# Mutational analysis of a nanobody against a Devosia ABM domain-containing protein

The target is an ABM domain-containing protein from Devosia.

Target sequence: MILRQWSARIRTADEARYVAYIEETGAAHYAATDGNLGFQILTSAEADGISTITTLSWWTDLAAVKRFAGEDYQRAQYYPEDDAFLVERTEFVQHHLVRASAMGGVR

Starting nanobody, numbered sequentially along the chain: EVKLVESGGGLVQPGGSLRLSCAASGSISSLLIMGWYRQTPGKQRDLVADILIGGSTYYGDSVKGRFTISRDNTKNTVYLQMNSLKPEDTAVYYCYGKDSDRRDYWGQGTQVTVSS

Co-folded model of the target and the binder:
Amino acid sequence: MILRQWSARIRTADEARYVAYIEETGAAHYAATDGNLGFQILTSAEADGISTITTLSWWTDLAAVKRFAGEDYQRAQYYPEDDAFLVERTEFVQHHLVRASAMGGVR
Amino acid sequence: EVKLVESGGGLVQPGGSLRLSCAASGSISSLLIMGWYRQTPGKQRDLVADILIGGSTYYGDSVKGRFTISRDNTKNTVYLQMNSLKPEDTAVYYCYGKDSDRRDYWGQGTQVTVSS
């Protein structure tokens, strides 16, 4: 199982709107990709009205990640609309091998 | 400089409909976000709806299912169709835009009054 992690920085005031945008666009793409096991969208407010936004997505294997992101899967891809939100963007997406997991009754 | 000009406000009875329009003028080829906020006296501006240049829409919870936002990118114009209007929809409605440099633009506002 592979965890794909993307992070960027946005204005804190834009958290709700950008989360909704990612959920609308990214969630449909995750759901359409065979081998996606789920996702989470995270925000963390920083100083100066800036927030870190993070997407976490879980995949059965690397082949599933490549179905989602293509052969250049480690490079982040952006749409024109992201320029309205992103104060800072990352070039690369992190991939982790999940070695252990447990998740309780999340409501 | 970008200017936003609203039209279509007014007085309407509960259950009625209004259509707001907002045209953007000036050196604008890339308002990535267009939409409306509304404000009642003594309160902050609340997002009513917005639409991204690619067509993605977002609605405030109180207007979902009653209001429809659309845009014509060739005219740099955004529309808000407001159906099933309620007294609580009474507010000043502000046209809103955001460009690729994250600059915010605001119209002067148009009054919408829902009263019997």
């Amino acid at each position: 199982m592979i965890l794909r992690q993307w992070s960027a920085r946005i204005r804190t005031a834009d958290e709700a709107r950008y989360v909704a945008y990612i959920e609308e666009t990214g969630a449909a793409h995750y759901a359409a990709t065979d081998g996606n096991l789920g996702f989470q969208i995270l925000t963390s407010a920083e100083a100066d009205g800036i927030s870190t936004i993070t997407t976490l997505s879980w995949w059965t294997d690397l082949a599933a990640v490549k179905r989602f992101a293509g052969e250049d899967y480690q490079r982040a891809q952006y749409y024109p609309e992201d320029d309205a939100f992103l104060v800072e963007r990352t070039e690369f997406v992190q991939h982790h091998l999940v070695r252990a997991s447990a998740m309780g009754g999340v409501r | 400089e970008v200017k936003l000009v609203e039209s279509g406000g007014g007085l309407v009875q509960p259950g009625g409909s209004l259509r707001l329009s907002c045209a953007a003028s000036g050196s604008i080829s890339s308002l990535l976000i267009m939409g409306w906020y509304r404000q009642t006296p003594g309160k902050q501006r609340d997002l009513v709806a917005d639409i991204l240049i690619g067509g993605s829409t977002y609605y405030g919870d109180s207007v979902k299912g009653r209001f429809t936002i659309s845009r014509d990118n060739t005219k740099n114009t955004v529309y808000l169709q407001m159906n099933s209007l309620k007294p609580e929809d009474t507010a000043v409605y502000y046209c809103y835009g955001k460009d690729s440099d994250r600059r915010d633009y605001w119209g002067q506002g148009t009054q919408v009054t829902v009263s019997s």

All structures and binding changes described here are computational predictions, not experimental observations.

## 1. p.Asp50Asn and p.Tyr58Phe

In the nanobody's CDR2, Asp50 forms a salt bridge with target Arg17, and Tyr58 rests against target Arg17 and Ala20. Computed binding goes down sharply relative to the starting design, which remains the current lead. No reliable binding mode emerges. Neutralising Asp50 is a plausible cause, although the tyrosine hydroxyl is also lost.

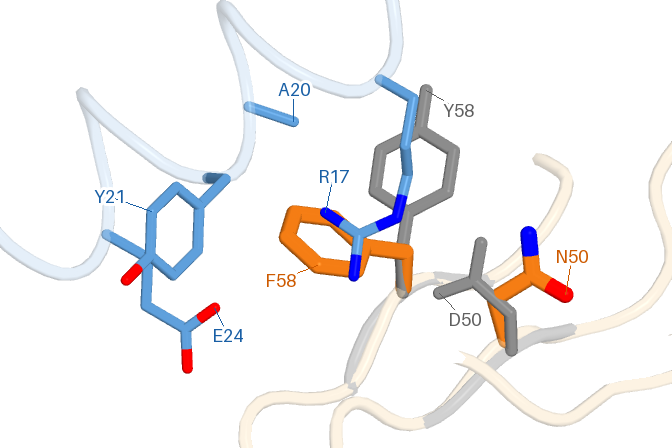
Mutations p.Asp50Asn and p.Tyr58Phe overlaid on the earlier pose, with old side chains gray, new ones orange, and target Arg17, Ala20, Tyr21 and Glu24 blue. These views use one predicted model apiece and draw its polar contacts as dashes; the text goes by what most predictions agree on, which may be fewer bonds.

## 2. p.Gly54Lys and p.Ser56Tyr

The backbone of binder Gly54 hydrogen-bonds to target Glu81, while Ser56 touches target Tyr21 and hydrogen-bonds to Glu24. The variant is a poorer predicted binder and is dropped. Lys54 lies against target Glu81 and Tyr56 against Thr25, but both hydrogen bonds disappear, suggesting that bulk replaces them poorly.

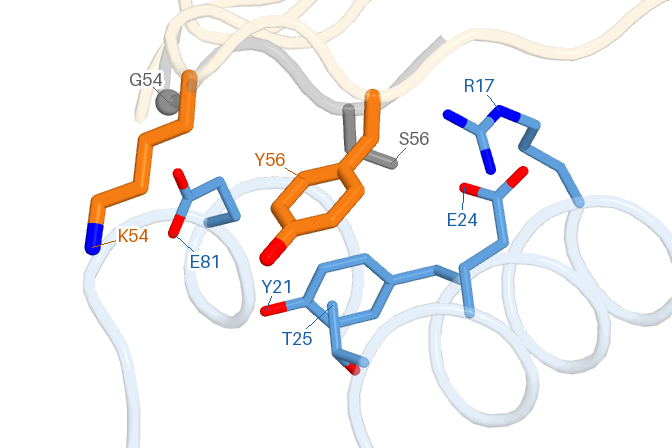
Mutations p.Gly54Lys and p.Ser56Tyr beside target Tyr21, Glu24, Thr25 and Glu81.

## 3. p.Gly54Asn and p.Arg102Val

Binder Gly54 bonds to target Glu81; Arg102, in CDR3, contacts target Ala84, Phe85 and Val87 and hydrogen-bonds to the Leu86 backbone. The pair is predicted to be beneficial and enters the current lead. Asn54 packs against and hydrogen-bonds to Glu81. Val102 keeps the nonpolar contacts, loses the Leu86 bond, and adds packing and a backbone hydrogen bond with target Arg11. Either site could explain the gain.

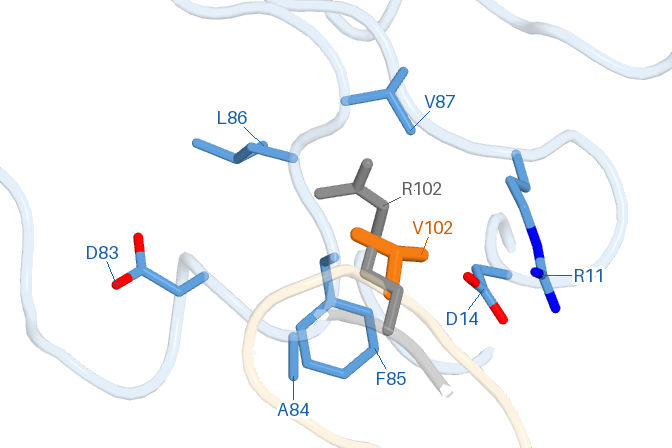
Mutation p.Arg102Val among target Arg11, Ala84, Phe85, Leu86 and Val87.

## 4. p.Tyr58Arg and p.Lys98Arg

Binder Tyr58 covers target Arg17 and Ala20, while Lys98 pairs with target Asp14, touches Ala84 and sits near the similarly charged Arg11. The predicted effect is strongly negative, and the current lead stands. No dependable complex is obtained. An arginine at position 58 may repel target Arg17, though neither mutation is isolated.

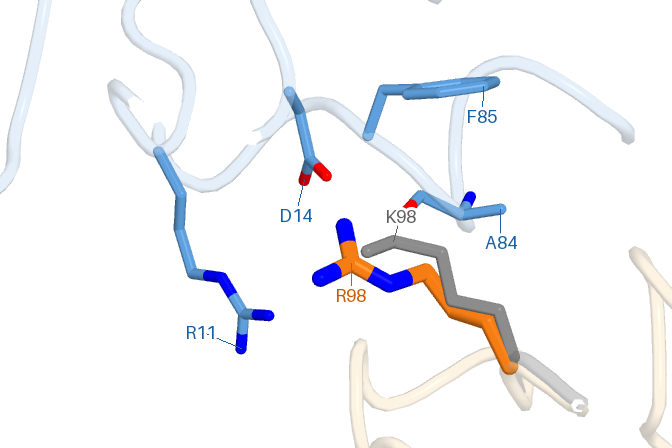
Mutation p.Lys98Arg overlaid on the earlier pose, near target Arg11, Asp14 and Ala84.

## 5. p.Asp50Leu and p.Asp104Pro

Binder Asp50 and Asp104 form salt bridges with target Arg17 and Arg11, respectively. Replacing them is predicted to be highly damaging, and neither mutation is kept. The variant cannot be placed reliably, perhaps because both arginines lose an acidic partner and proline constrains CDR3.

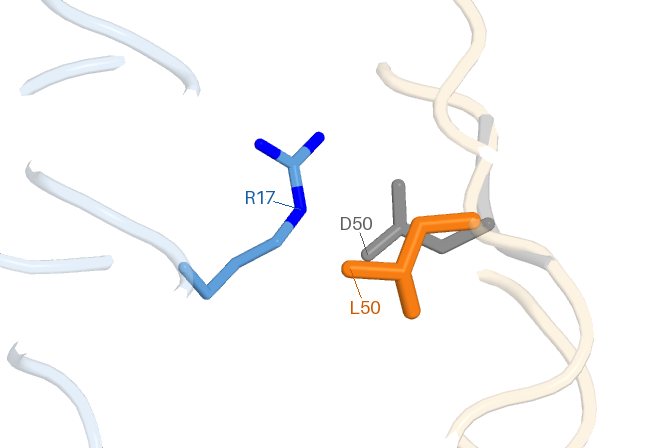
Mutation p.Asp50Leu overlaid on the earlier pose, beside target Arg17.

## 6. p.Leu32Tyr and p.Lys98Phe

In CDR1, Leu32 lies against target Asp83 and Ala84; in CDR3, Lys98 pairs with target Asp14. This variant is a much poorer predicted binder and is discarded. Its placement is uncertain, but phenylalanine cannot form the salt bridge, and two aromatic rings may crowd the helix around Ala84.

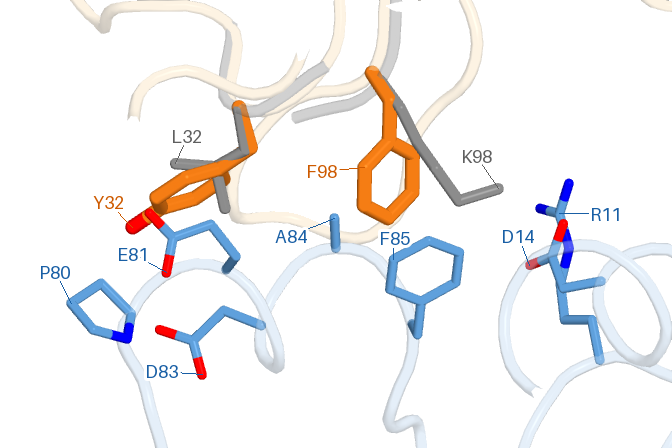
Mutations p.Leu32Tyr and p.Lys98Phe overlaid on the earlier pose, with target Asp14, Asp83 and Ala84.

## 7. p.Ile53Thr and p.Lys98Arg

Binder Ile53 only grazes target Glu81, while Lys98 engages target Asp14 and Ala84. Computed binding goes up, and both mutations join the current lead. Thr53 hydrogen-bonds to Glu81, which binder Asn54 now holds through a backbone bond. Arg98 preserves the salt bridge and adds a hydrogen bond to the Ala84 backbone. Both new bonds may help, and p.Tyr58Arg becomes the likelier liability in step 4.

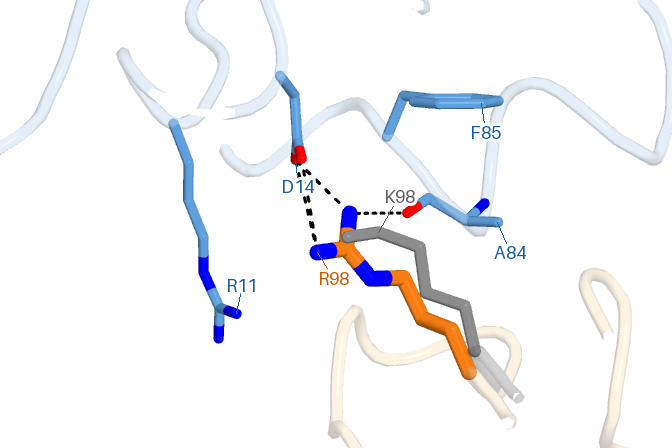
Mutation p.Lys98Arg with target Arg11, Asp14, Ala84 and Phe85.

## 8. p.Ile33Leu and p.Asn54Asp

Binder Ile33 contacts target Ala84 and Phe85, and Asn54 meets target Glu81. The combination is predicted to be advantageous and is carried forward. Leu33 retains Phe85, although it and binder Val102 lose contact with Ala84. Asp54 keeps the backbone bond to Glu81 and gains a hydrogen bond with target Tyr21, while binder Ser56 gains bonds to target Arg17. This polar network may outweigh repulsion between Asp54 and Glu81.

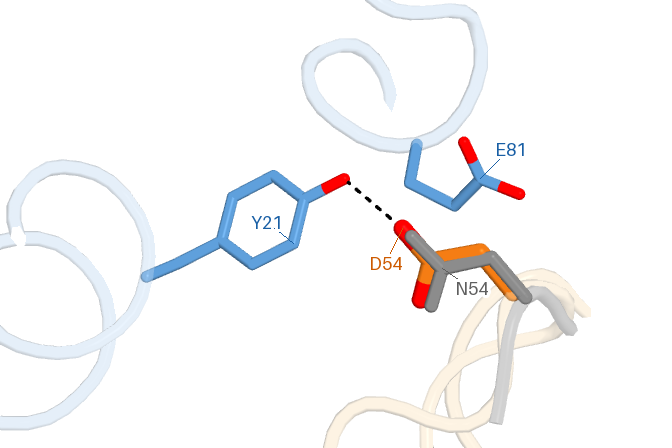
Mutation p.Asn54Asp beside target Tyr21 and Glu81.

## 9. p.Tyr58Leu and p.Asp104Pro

Binder Tyr58 lies on the target helix at Arg17 and Ala20, and Asp104 pairs with target Arg11. Computed binding drops steeply, leaving the current lead unchanged. No trustworthy structure results. The proline shared with step 5 is a suspect, although losing the aromatic ring may also matter.

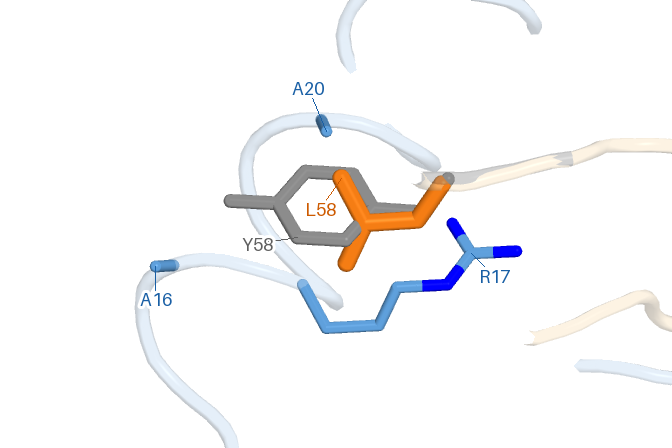
Mutation p.Tyr58Leu overlaid on the earlier pose, near target Ala16, Arg17 and Ala20.

## 10. p.Asp54Trp and p.Val102Tyr

Binder Asp54 hydrogen-bonds to target Tyr21 and Glu81, while Val102 meets target Arg11 and Phe85. The pair is predicted to be severely deleterious and is rejected. Tyr102 adds hydrogen bonds to the target backbone from Phe85 to Val87, but Trp54 merely rests on Glu81, and binder Thr53 loses its bond there. Disruption in CDR2 appears to outweigh the extra CDR3 contacts.

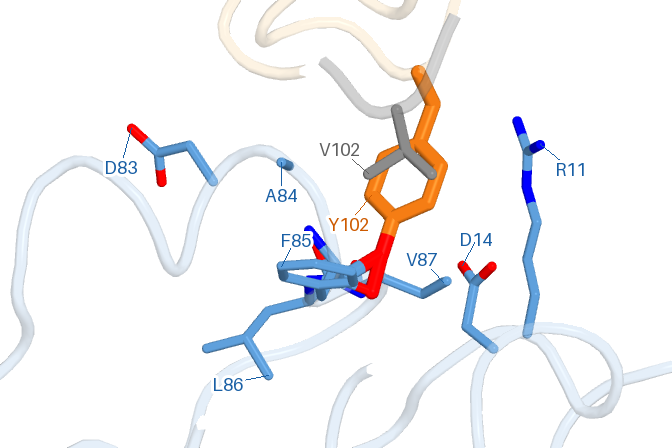
Mutation p.Val102Tyr among target Arg11, Phe85, Leu86 and Val87.

## 11. p.Leu52Ile and p.Asp104Pro

Binder Leu52 nestles against target Tyr21, Glu81 and Phe85, and Asp104 bridges to target Arg11. A far poorer predicted binder results and is set aside. Like the earlier Pro104 variants, it lacks a credible binding mode. This again implicates proline, though isoleucine's branching could also fit badly.

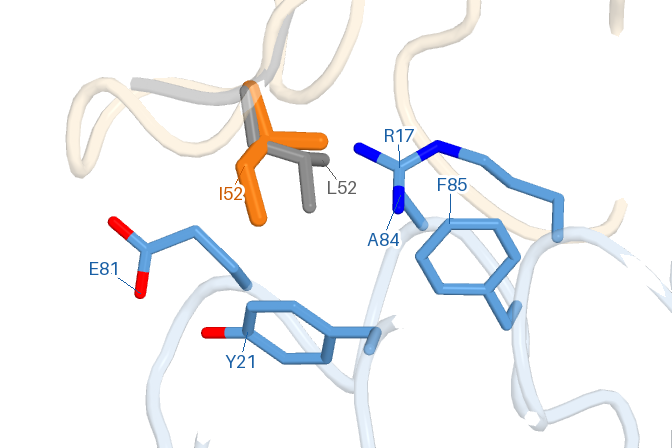
Mutation p.Leu52Ile overlaid on the earlier pose, with target Tyr21, Glu81 and Phe85.

## 12. p.Leu52Lys and p.Arg98His

Binder Leu52 contacts the target aromatics Tyr21 and Phe85, while Arg98 bonds to target Asp14 and Ala84. The predicted effect is heavily negative, so the current lead is retained. The geometry is unresolved. Lysine may bring charge into a nonpolar site, and the shorter, mostly neutral histidine probably cannot sustain the salt bridge.

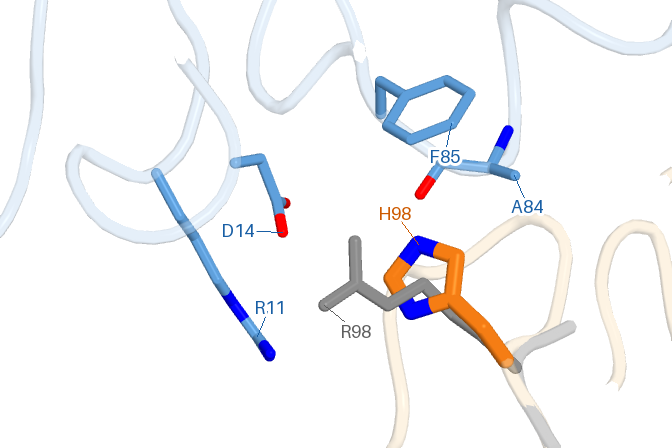
Mutation p.Arg98His overlaid on the earlier pose, near target Arg11, Asp14 and Ala84.

## 13. p.Tyr58Phe and p.Val102Ile

Binder Tyr58 touches target Arg17 and Ala20, and Val102 touches target Arg11 and Phe85. The pair is predicted to be roughly neutral and is not adopted. Phe58 additionally reaches target Ala16, and Ile102 reaches target Ala84, Leu86 and Val87, without evident benefit. The tyrosine hydroxyl seems dispensable, which points to p.Asp50Asn as the problem in step 1.

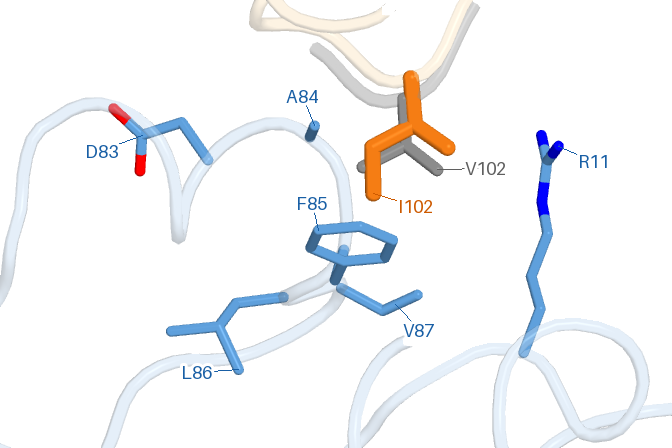
Mutation p.Val102Ile among target Arg11, Ala84, Phe85, Leu86 and Val87.

## 14. p.Thr53Ser and p.Asp54Val

Both binder residues hydrogen-bond to target Glu81, and Asp54 also bonds to target Tyr21. Computed binding goes down, and the current lead holds. Ser53 scarcely reaches Glu81, while Val54 touches it without bonding. The missing hydrogen bonds probably cost more than the added packing at binder Tyr58 and Val102 returns.

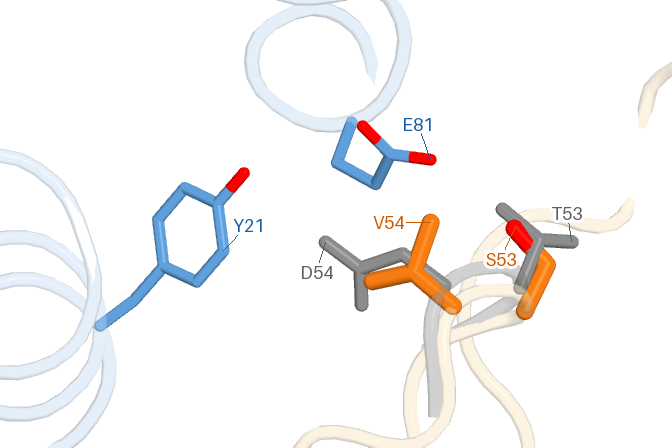
Mutations p.Thr53Ser and p.Asp54Val beside target Tyr21 and Glu81.

## 15. p.Leu32Tyr and p.Thr53Ile

Binder Leu32 sits against target Asp83 and Ala84, and Thr53 bonds to target Glu81. These mutations are predicted to be very damaging and are dropped. Tyr32 trades Ala84 for target Pro80, and Ile53 only brushes Glu81. Binder Asp54 loses target Tyr21, and Ser56 its backbone bond to target Arg17, suggesting a disturbance that spreads along CDR2.

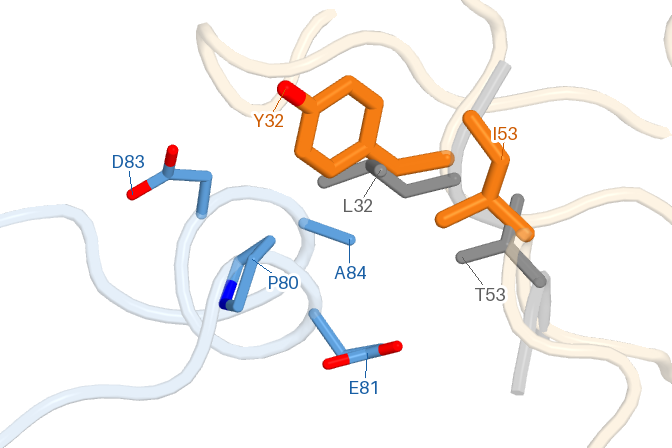
Mutations p.Leu32Tyr and p.Thr53Ile with target Pro80, Glu81, Asp83 and Ala84.

## 16. p.Leu33Ile and p.Leu52Asp

Both binder leucines contact target Phe85, with Leu52 also meeting target Tyr21 and Glu81. Computed binding falls greatly, and neither mutation is retained. No convincing arrangement is found. Because earlier leads carry Ile33, the likelier cause is an aspartate placed among aromatic rings and near the acidic Glu81.

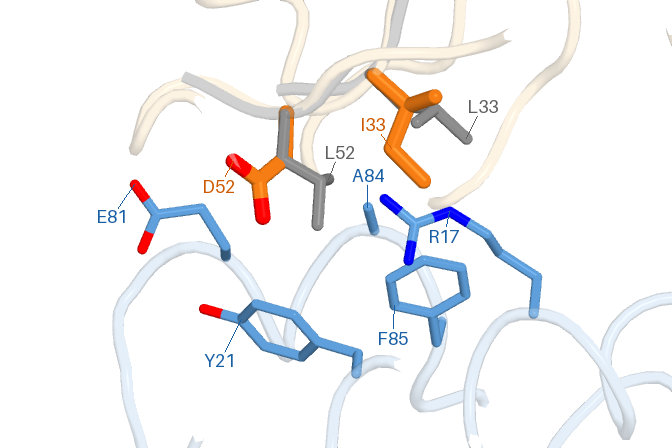
Mutations p.Leu33Ile and p.Leu52Asp overlaid on the earlier pose, with target Tyr21, Glu81 and Phe85.

## 17. p.Leu33Val and p.Asp104Asn

Binder Leu33 leans on target Phe85, and Asp104 pairs with target Arg11. The change is predicted to be strongly deleterious and is rejected. The contacts cannot be assigned with confidence. Asparagine preserves size but removes charge, hinting that the salt bridge itself matters, although valine may also fall short of Phe85.

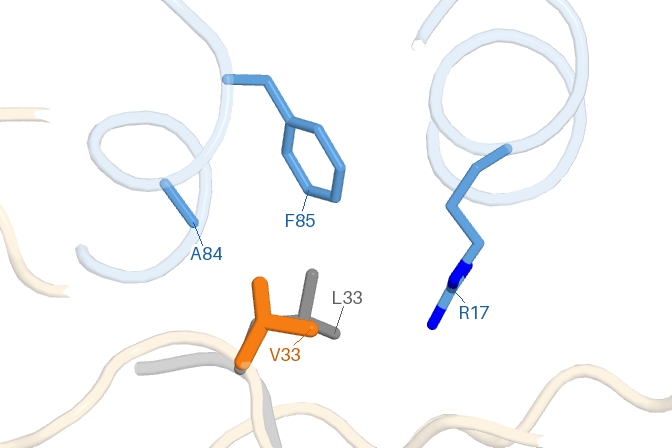
Mutation p.Leu33Val overlaid on the earlier pose, near target Arg17, Ala84 and Phe85.

## The final design and the target's preferences

The best design is that of step 8, a far better predicted binder than the starting nanobody, with a confidently modelled interface. It carries p.Ile33Leu, p.Ile53Thr, p.Gly54Asp, p.Lys98Arg and p.Arg102Val.

Final sequence: EVKLVESGGGLVQPGGSLRLSCAASGSISSLLLMGWYRQTPGKQRDLVADILTDGSTYYGDSVKGRFTISRDNTKNTVYLQMNSLKPEDTAVYYCYGRDSDVRDYWGQGTQVTVSS

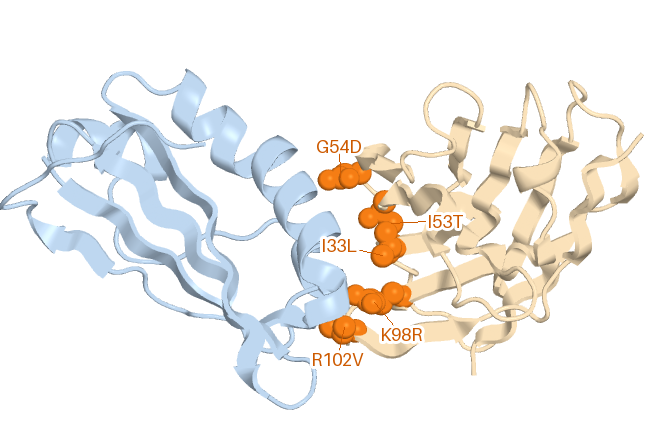
The final complex, with the target pale blue, the binder pale orange and side chains that differ from the start as orange spheres.

Because the mutations come in pairs, preferences at single positions remain inferences. The predictions favor complementary charges: binder Asp50 opposite target Arg17, Asp104 opposite target Arg11, and a basic residue at 98, possibly best as arginine, opposite target Asp14.

They also favor moderately sized aliphatic side chains: leucines at binder positions 32, 33 and 52 against the target helix spanning Glu81 to Phe85, and valine or isoleucine at 102. Position 58 appears to suit tyrosine or phenylalanine over target Arg17 and Ala20. The binder's compact polar Thr53, Asp54 and Ser56 supply hydrogen bonds to target Glu81, Tyr21, Arg17 and Glu24.

The predictions argue against removing the salt bridges, introducing charge at binder position 52 or arginine at 58, and placing bulky residues at 32, 54 or 56. In these models, extra packing elsewhere does not make up for a broken hydrogen-bond network in CDR2.